# Fitting a minibinder to an OmpR family regulator

How can a small protein cover an oily surface while accommodating the charged and polar groups around it? That is the problem posed by this site on a Rhizobium DNA-binding response regulator of the OmpR family, where a helix and neighboring strands present leucines, isoleucines and other nonpolar side chains. Every structure and binding change described here is a computational prediction, not an observation.

Target sequence: MSRILIVEDEMLIAFTLEAMLVDLGHEVVAIARRLDEALEMVKTTTFDIAVLDLKLGTEMTFPVADLLIELKRNFIFSTGFDEAELDGRYSQPVLEKPTTKRGWSS

Starting binder: PSSNEEKRKELMETVKRNKGKIKRIFRAVRRAENEEEEEDEDEEEDEEEIEEEVEEVMQFAAKILFAIMNL

A model of the two together, with the target as the first chain:
């Protein structure tokens, strides 16, 4: 059982992840949708790992990632498409989010 | 190697168990964003689109879960 902090502004993704984590016996301690919420929750919430969206709306989550590193807290990135914005800045795993553009073959 | 296969099987079962719940969440979110429902559109076409997006989101969530399980 792990305690998970989710930082994600797209609620479909956040709720899906929460539902699946809980089904597997984990706990989602909080979901942050905005940068200010995420910064506060990282400081005030007990968790084992964070799932950190690279971008919330138009804002990058680098301040959140830097705070997590300063506090020695574990996290993984998710991103919509472009890891180039990271450019080797972080060593944490980066997972690519789905886009609405991909058509499934028939 | 066998522990990874067991993790994948568990994730597949989680996807199957939660698909109906996720579809309901997706419909609720789409309704809130639109504020009005278009009733003269073909609901079956909307269902297919919802199914496709739900599947993509659930596969992404499974990748995150796999990464967390492997820490």
């Amino acid at each position: 059982m792990s305690r998970i902090l989710i930082v994600e502004d797209e609620m479909l993704i956040a709720f899906t992840l929460e539902a699946m984590l809980v089904d597997l016996g984990h706990e989602v301690v909080a979901i942050a949708r905005r940068l200010d919420e995420a910064l506060e929750m990282v400081k005030t919430t007990t968790f084992d790992i964070a799932v950190l969206d690279l971008k919330l709306g138009t804002e990058m989550t680098f301040p959140v990632a830097d705070l997590l590193i300063e506090l020695k807290r574990n996290f993984i990135f998710s991103t919509g498409f472009d890891e180039a914005e990271l450019d080797g800045r972080y060593s944490q795993p980066v997972l690519e989010k789905p886009t609405t553009k991909r058509g499934w073959s028939s | 190697p066998s522990s990874n296969e067991e993790k994948r099987k568990e994730l597949m079962e989680t996807v199957k168990r939660n698909k109906g719940k996720i579809k309901r969440i997706f419909r609720a979110v789409r309704r809130a964003e639109n504020e009005e429902e278009e009733e003269d559109e073909d609901e079956e076409e909307d269902e297919e689109e919802i199914e496709e997006e739900v599947e993509e989101v659930m596969q992404f969530a499974a990748k995150i879960l796999f990464a967390i399980m492997n820490l």

The 71-residue binder has two helices. Helix 1 lies along the target helix spanning L12 to L24, while helix 2 reaches both that helix and the strands. Each mutant alters the binder and is compared with the working design, the best so far.

## 1. What does shortening an acid with E56->D do?

Predicted affinity is essentially unchanged. On helix 2, E56 only grazes target P98 and T99, while D56 rests against P98 with the same charge. The change is not kept.

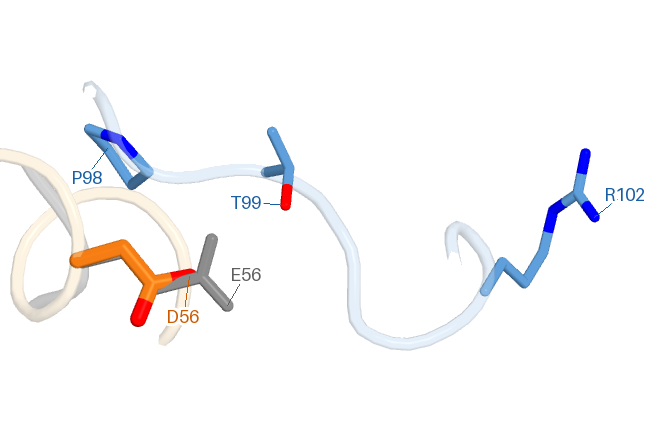
E56->D near target P98, T99 and R102, with the old side chain gray, the new one orange and target residues blue. In every panel, a dashed line is a polar contact in that particular model; the text goes by what most predictions agree on, which may be fewer bonds.

## 2. How does helix 1 take V15->Y and I22->K?

The pair is predicted to weaken binding and is dropped. V15 skims target M20 and I22 lies against T16, but the mutant cannot be placed reliably. Either the added bulk or the charge beside a nonpolar surface could be responsible.

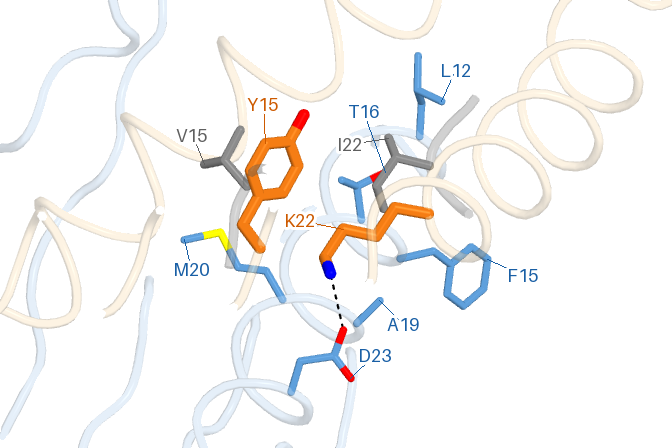
V15->Y and I22->K near target T16, A19 and M20.

## 3. What happens with A61->K and I64->D in helix 2?

Predicted affinity falls sharply, and both are discarded. A61 sits against target L17 and M20, and I64 among L17, V51, I76 and L95. The mutant's placement is uncertain, but burying charges here would probably cost them their favorable interactions with water.

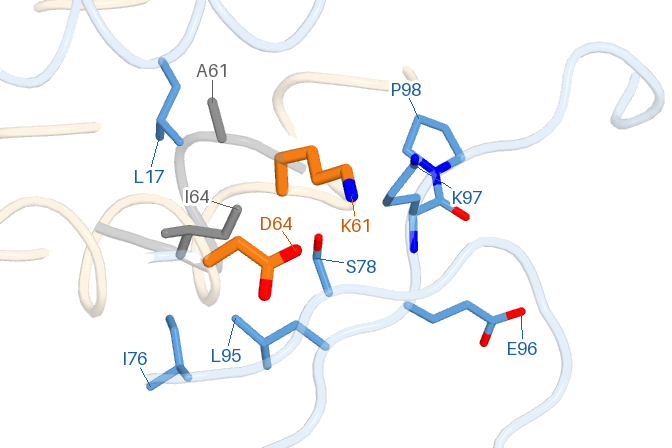
A61->K and I64->D near target L17, I76 and L95, with the mutant overlaid on the earlier design's pose.

## 4. Where do K63->R and I68->S lead?

The modelled interaction gets weaker, so neither stays. K63 brushes target L95, and I68 meets target I4. No dependable binding arrangement emerges. Serine gives up nonpolar surface whereas arginine preserves the charge, making I68->S the likelier, though unproven, cause.

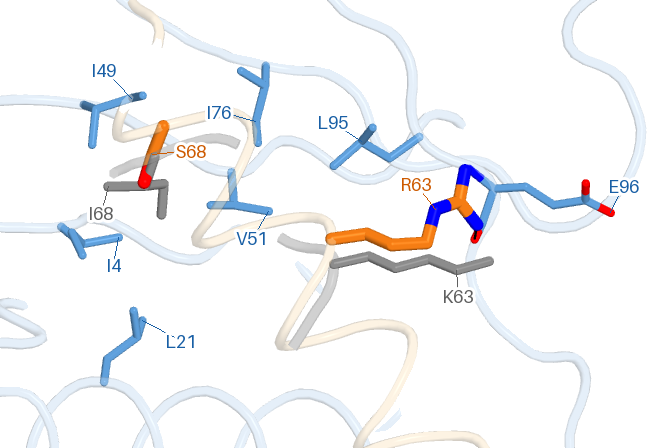
K63->R and I68->S near target I4, L95 and E96.

## 5. Does T14->M matter?

Predicted binding hardly moves, and threonine stays. On helix 1, T14 touches target M20 and L24 and hydrogen-bonds to D23. Methionine keeps the packing without the bond, which therefore seems replaceable.

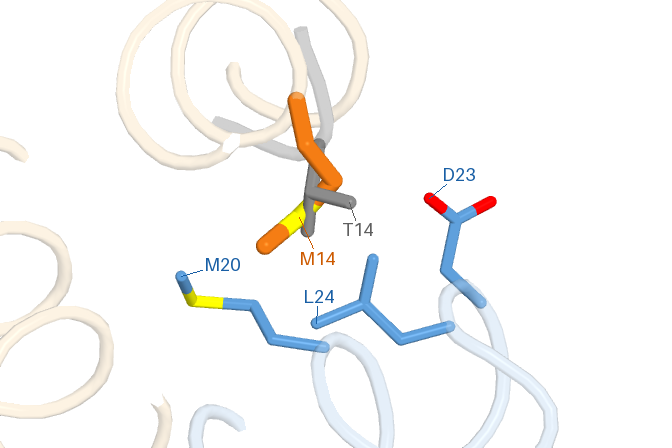
T14->M beside target M20, D23 and L24.

## 6. What comes of F60->Y with L71->K?

Predicted affinity holds level, and the pair is set aside. F60 nestles among target I13, S78 and L95 through P98. Tyrosine retains most of this, losing L95 while hydrogen-bonding to S78. In the binder's terminal loop, K71 gives up leucine's contact with target I49. Gains and losses may cancel.

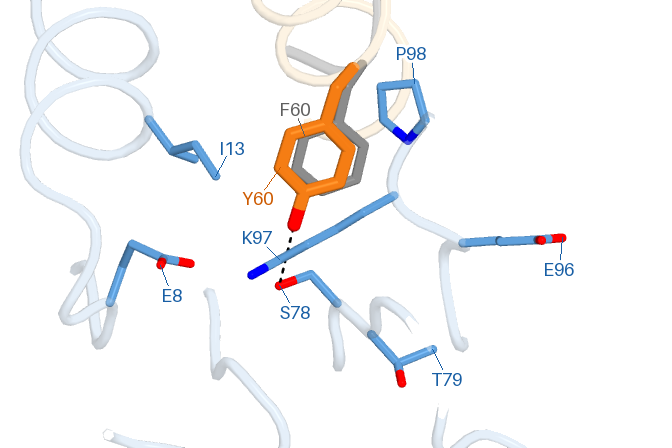
F60->Y among target I13, S78, E96, K97 and P98.

## 7. How do T14->S and V57->L fare?

They are predicted to strengthen binding, and both enter the working design. S14 keeps the hydrogen bond to target D23 and contact with L24, but leaves M20. L57 keeps target I13 but loses T16, while binder V29 gains target F15. Leucine may fit better, though these contacts do not clearly explain the improvement.

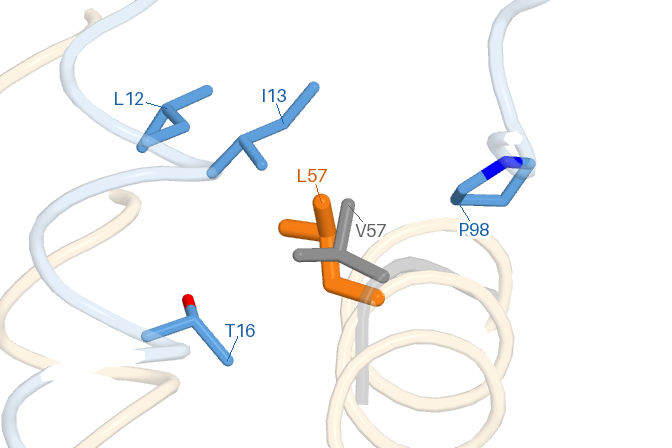
V57->L near target L12, I13 and T16.

## 8. What about V29->Y with K63->R?

The modelled interaction is about as strong as before, so neither is adopted. V29 touches target L12 and F15; tyrosine keeps L12 and trades F15 for a hydrogen bond to target E10. R63 bonds to the backbone of target E96, which lysine only skirted. New hydrogen bonds may merely replace bonds to water.

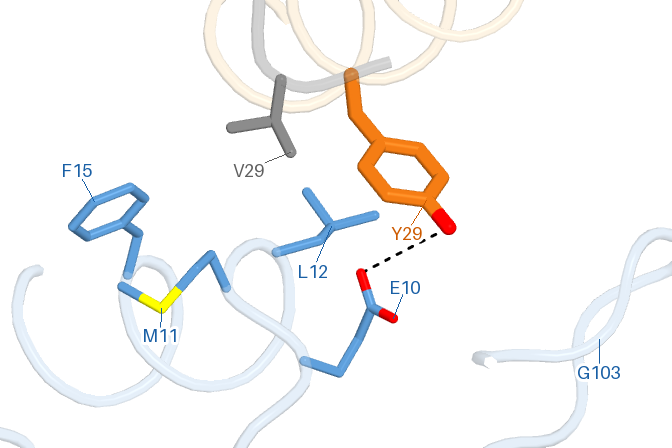
V29->Y near target E10, L12 and F15.

## 9. What follows from trimming with F26->T and I64->V?

Predicted affinity rises, and both are carried forward. T26 still meets target L12, and V64 keeps isoleucine's neighbors, target L17, V51, I76 and L95. Elsewhere, binder N18, K21 and L57 gain target M20, A19 and L12 respectively, while binder I68 loses target I4. Smaller side chains may let the helices settle more comfortably.

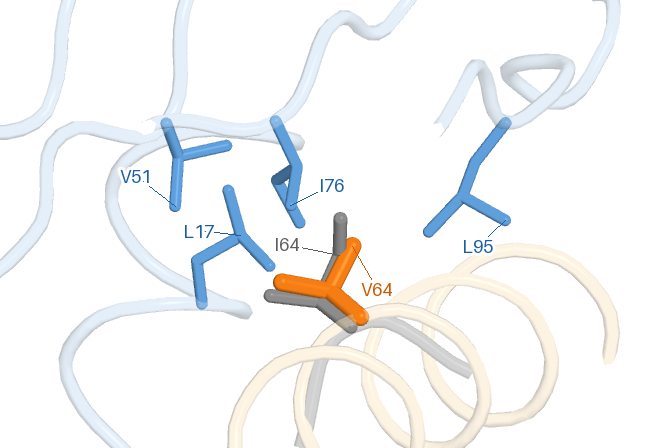
I64->V among target L17, V51, I76 and L95.

## 10. What is the effect of R17->K and L57->Y?

The pair is predicted to destabilize the complex greatly and is rejected. Despite keeping the charge, K17 loses arginine's salt bridge to target D23. Y57 retains target L12, I13 and T16 and adds P98, but binder E10 and F60 lose target L24 and L17 respectively. The missing bridge, crowding by the ring, or both could be at fault.

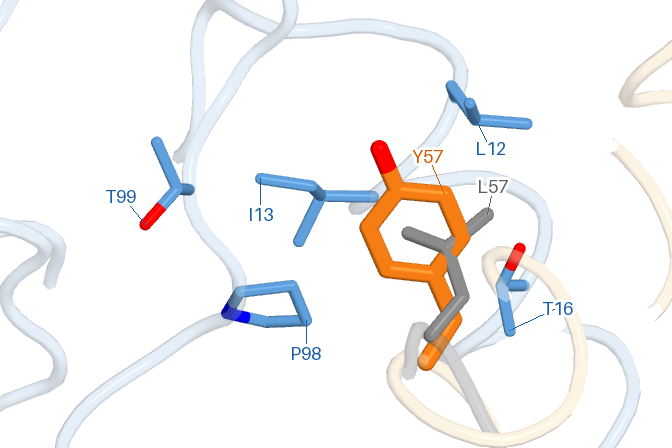
L57->Y near target L12, I13, T16 and P98.

## 11. Does removing a charge with E33->Q register?

Predicted affinity stays about the same, and glutamate remains. On helix 1, E33 forms a salt bridge with target R102, whereas glutamine finds no lasting partner. This peripheral bridge apparently contributes little.

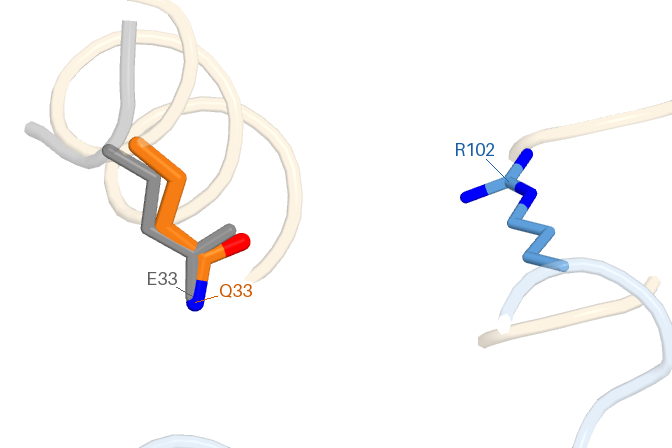
E33->Q near target R102.

## 12. What does reversing a charge with E49->R do?

It is predicted to stabilize the complex and joins the working design. On helix 2, E49 grazes target K101, and R49 only brushes W104. Binder V15 and E53 gain target M20 and T100 respectively, while binder N18 and K21 lose M20 and A19. The benefit may be indirect, as these contacts offer no clear explanation.

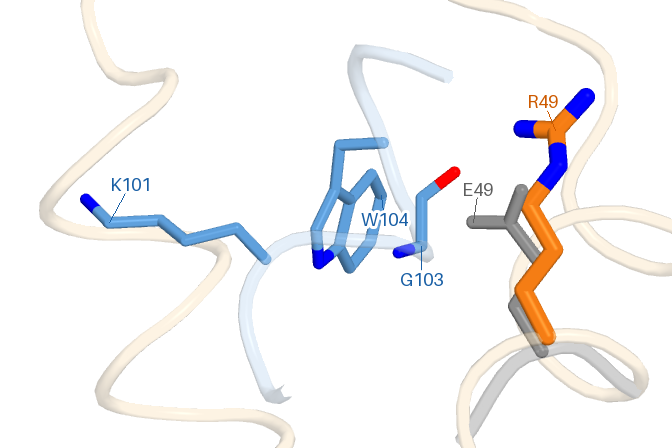
E49->R near target K101, G103 and W104.

## 13. How does helix 2 respond to I50->Q and E53->M?

The modelled interaction gets much weaker, and both are abandoned. I50 lies against target W104, a contact polar glutamine cannot sustain. M53 exchanges glutamate's contact with target T100 for a faint touch on L12. Losing hold of the target's tail is a plausible cause.

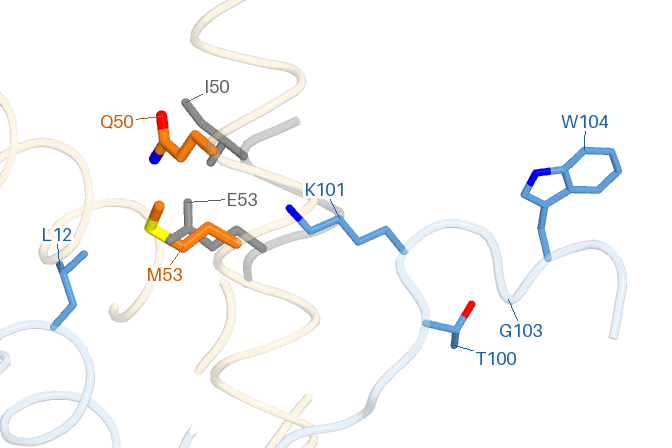
I50->Q and E53->M near target L12, T100 and W104.

## 14. What do I25->F and K63->M bring?

Predicted binding is little altered, so the working design stands. I25 lightly touches target L12 and F15, while phenylalanine packs against both and M11. Like lysine, M63 only skims target L95, also brushing E96. Binder E53 loses target T100, perhaps offsetting the extra packing.

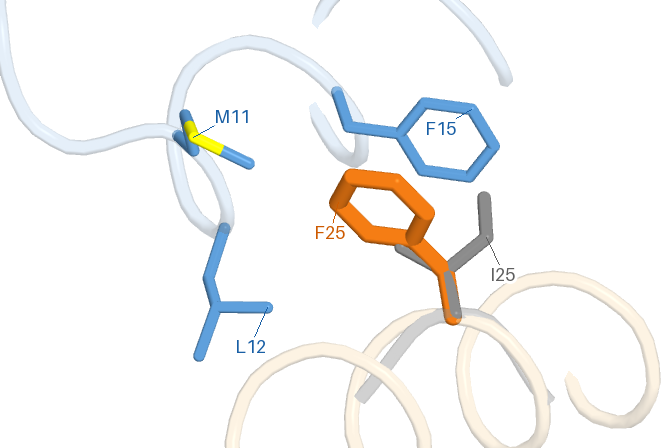
I25->F beside target M11, L12 and F15.

## 15. What results from R17->M and L57->R?

Predicted affinity falls steeply, and neither is retained. Methionine cannot reproduce R17's salt bridge to target D23, and arginine brings charge to where L57 meets target L12, I13 and T16. The mutant has no trustworthy placement. As in mutant 10, the effects of these two positions cannot be separated.

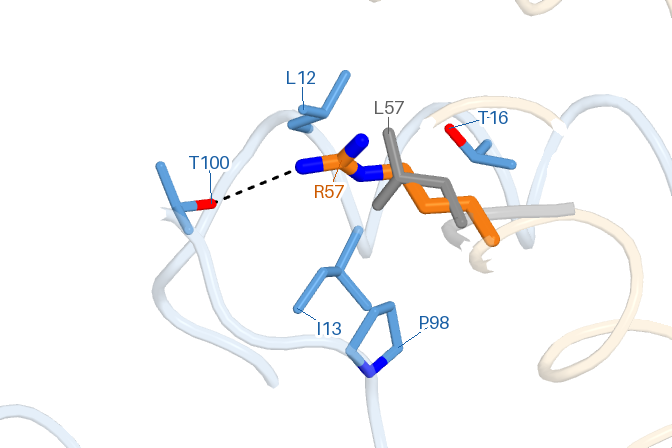
L57->R near target L12, I13 and T16.

## 16. How does M58->L combine with K63->R?

The modelled interaction gets stronger, and both are kept. L58 preserves methionine's contact with target M20 and adds T16. R63 again bonds to the backbone of target E96, and binder N18 shifts its packing from target D23 to M20. Since R63 brought no net gain in mutant 8, leucine may matter more, but neither change is tested alone.

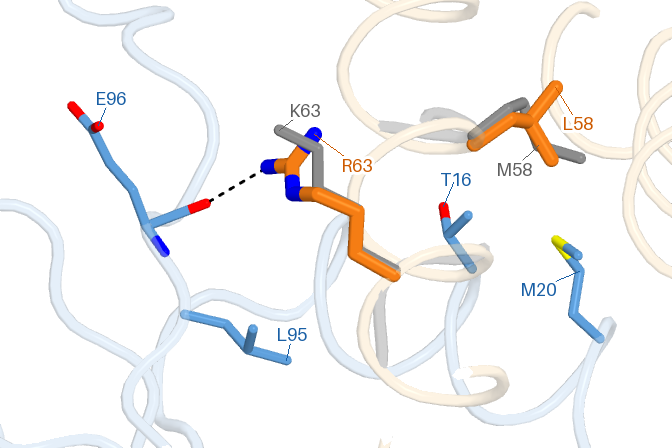
M58->L and K63->R near target T16, M20, L95 and E96.

## 17. What happens when L11->I accompanies E33->Q?

Predicted affinity is much the same, and the pair is left out. Either side chain at 11 merely grazes target M20 and L24. E33 now has no steady partner, and Q33 just brushes target R102. Binder I68 regains target I4 while binder L58 loses target T16, a seemingly even trade.

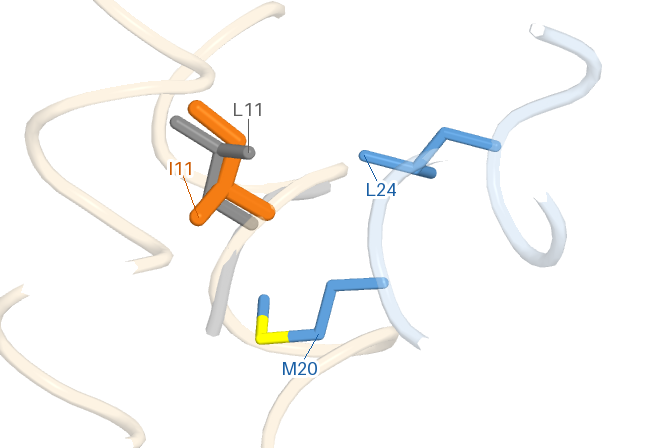
L11->I beside target M20 and L24.

## What does this target want?

The best design is mutant 16, carrying T14->S, F26->T, E49->R, V57->L, M58->L, K63->R and I64->V. Its predicted binding is far stronger than the starting binder's, and its interface is modelled with confidence.

Final binder: PSSNEEKRKELMESVKRNKGKIKRITRAVRRAENEEEEEDEDEEEDEERIEEEVEELLQFAARVLFAIMNL

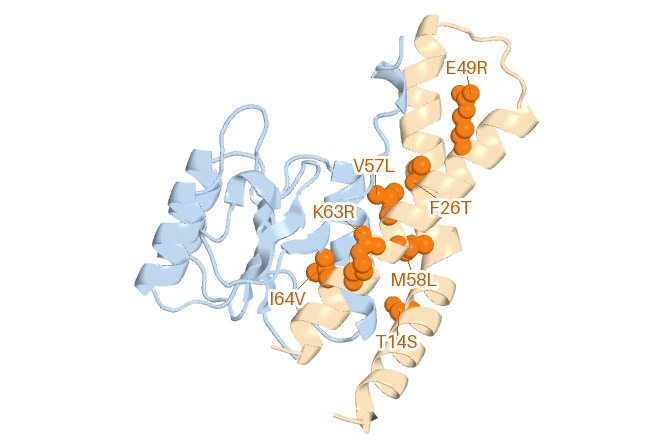
The final complex, with the target pale blue, the binder pale orange and side chains that differ from the start as orange spheres.

The predictions favor a nonpolar face of modest bulk on binder helix 2. L57 and L58 cover the target helix from L12 to M20, small A61 sits against target L17, V64 reaches the strands, and L65 and I68 extend the face. Position 60 accommodates an aromatic ring near target S78 and P98, and R63 supplies a hydrogen bond to the backbone of target E96.

On binder helix 1, they favor keeping R17 opposite target D23, with S14 and N18 hydrogen-bonding to the same acid, I22 against target T16, and compact T26 against target L12. Near the target's tail, they favor R49 and keeping I50 and E53, while binder position 33 tolerates losing its charge.

The predictions argue against charges at binder positions 22, 57, 61 and 64, large rings at 15 and 57, and small polar side chains at 68. Each of these warnings comes from paired changes, so none is established for one position alone.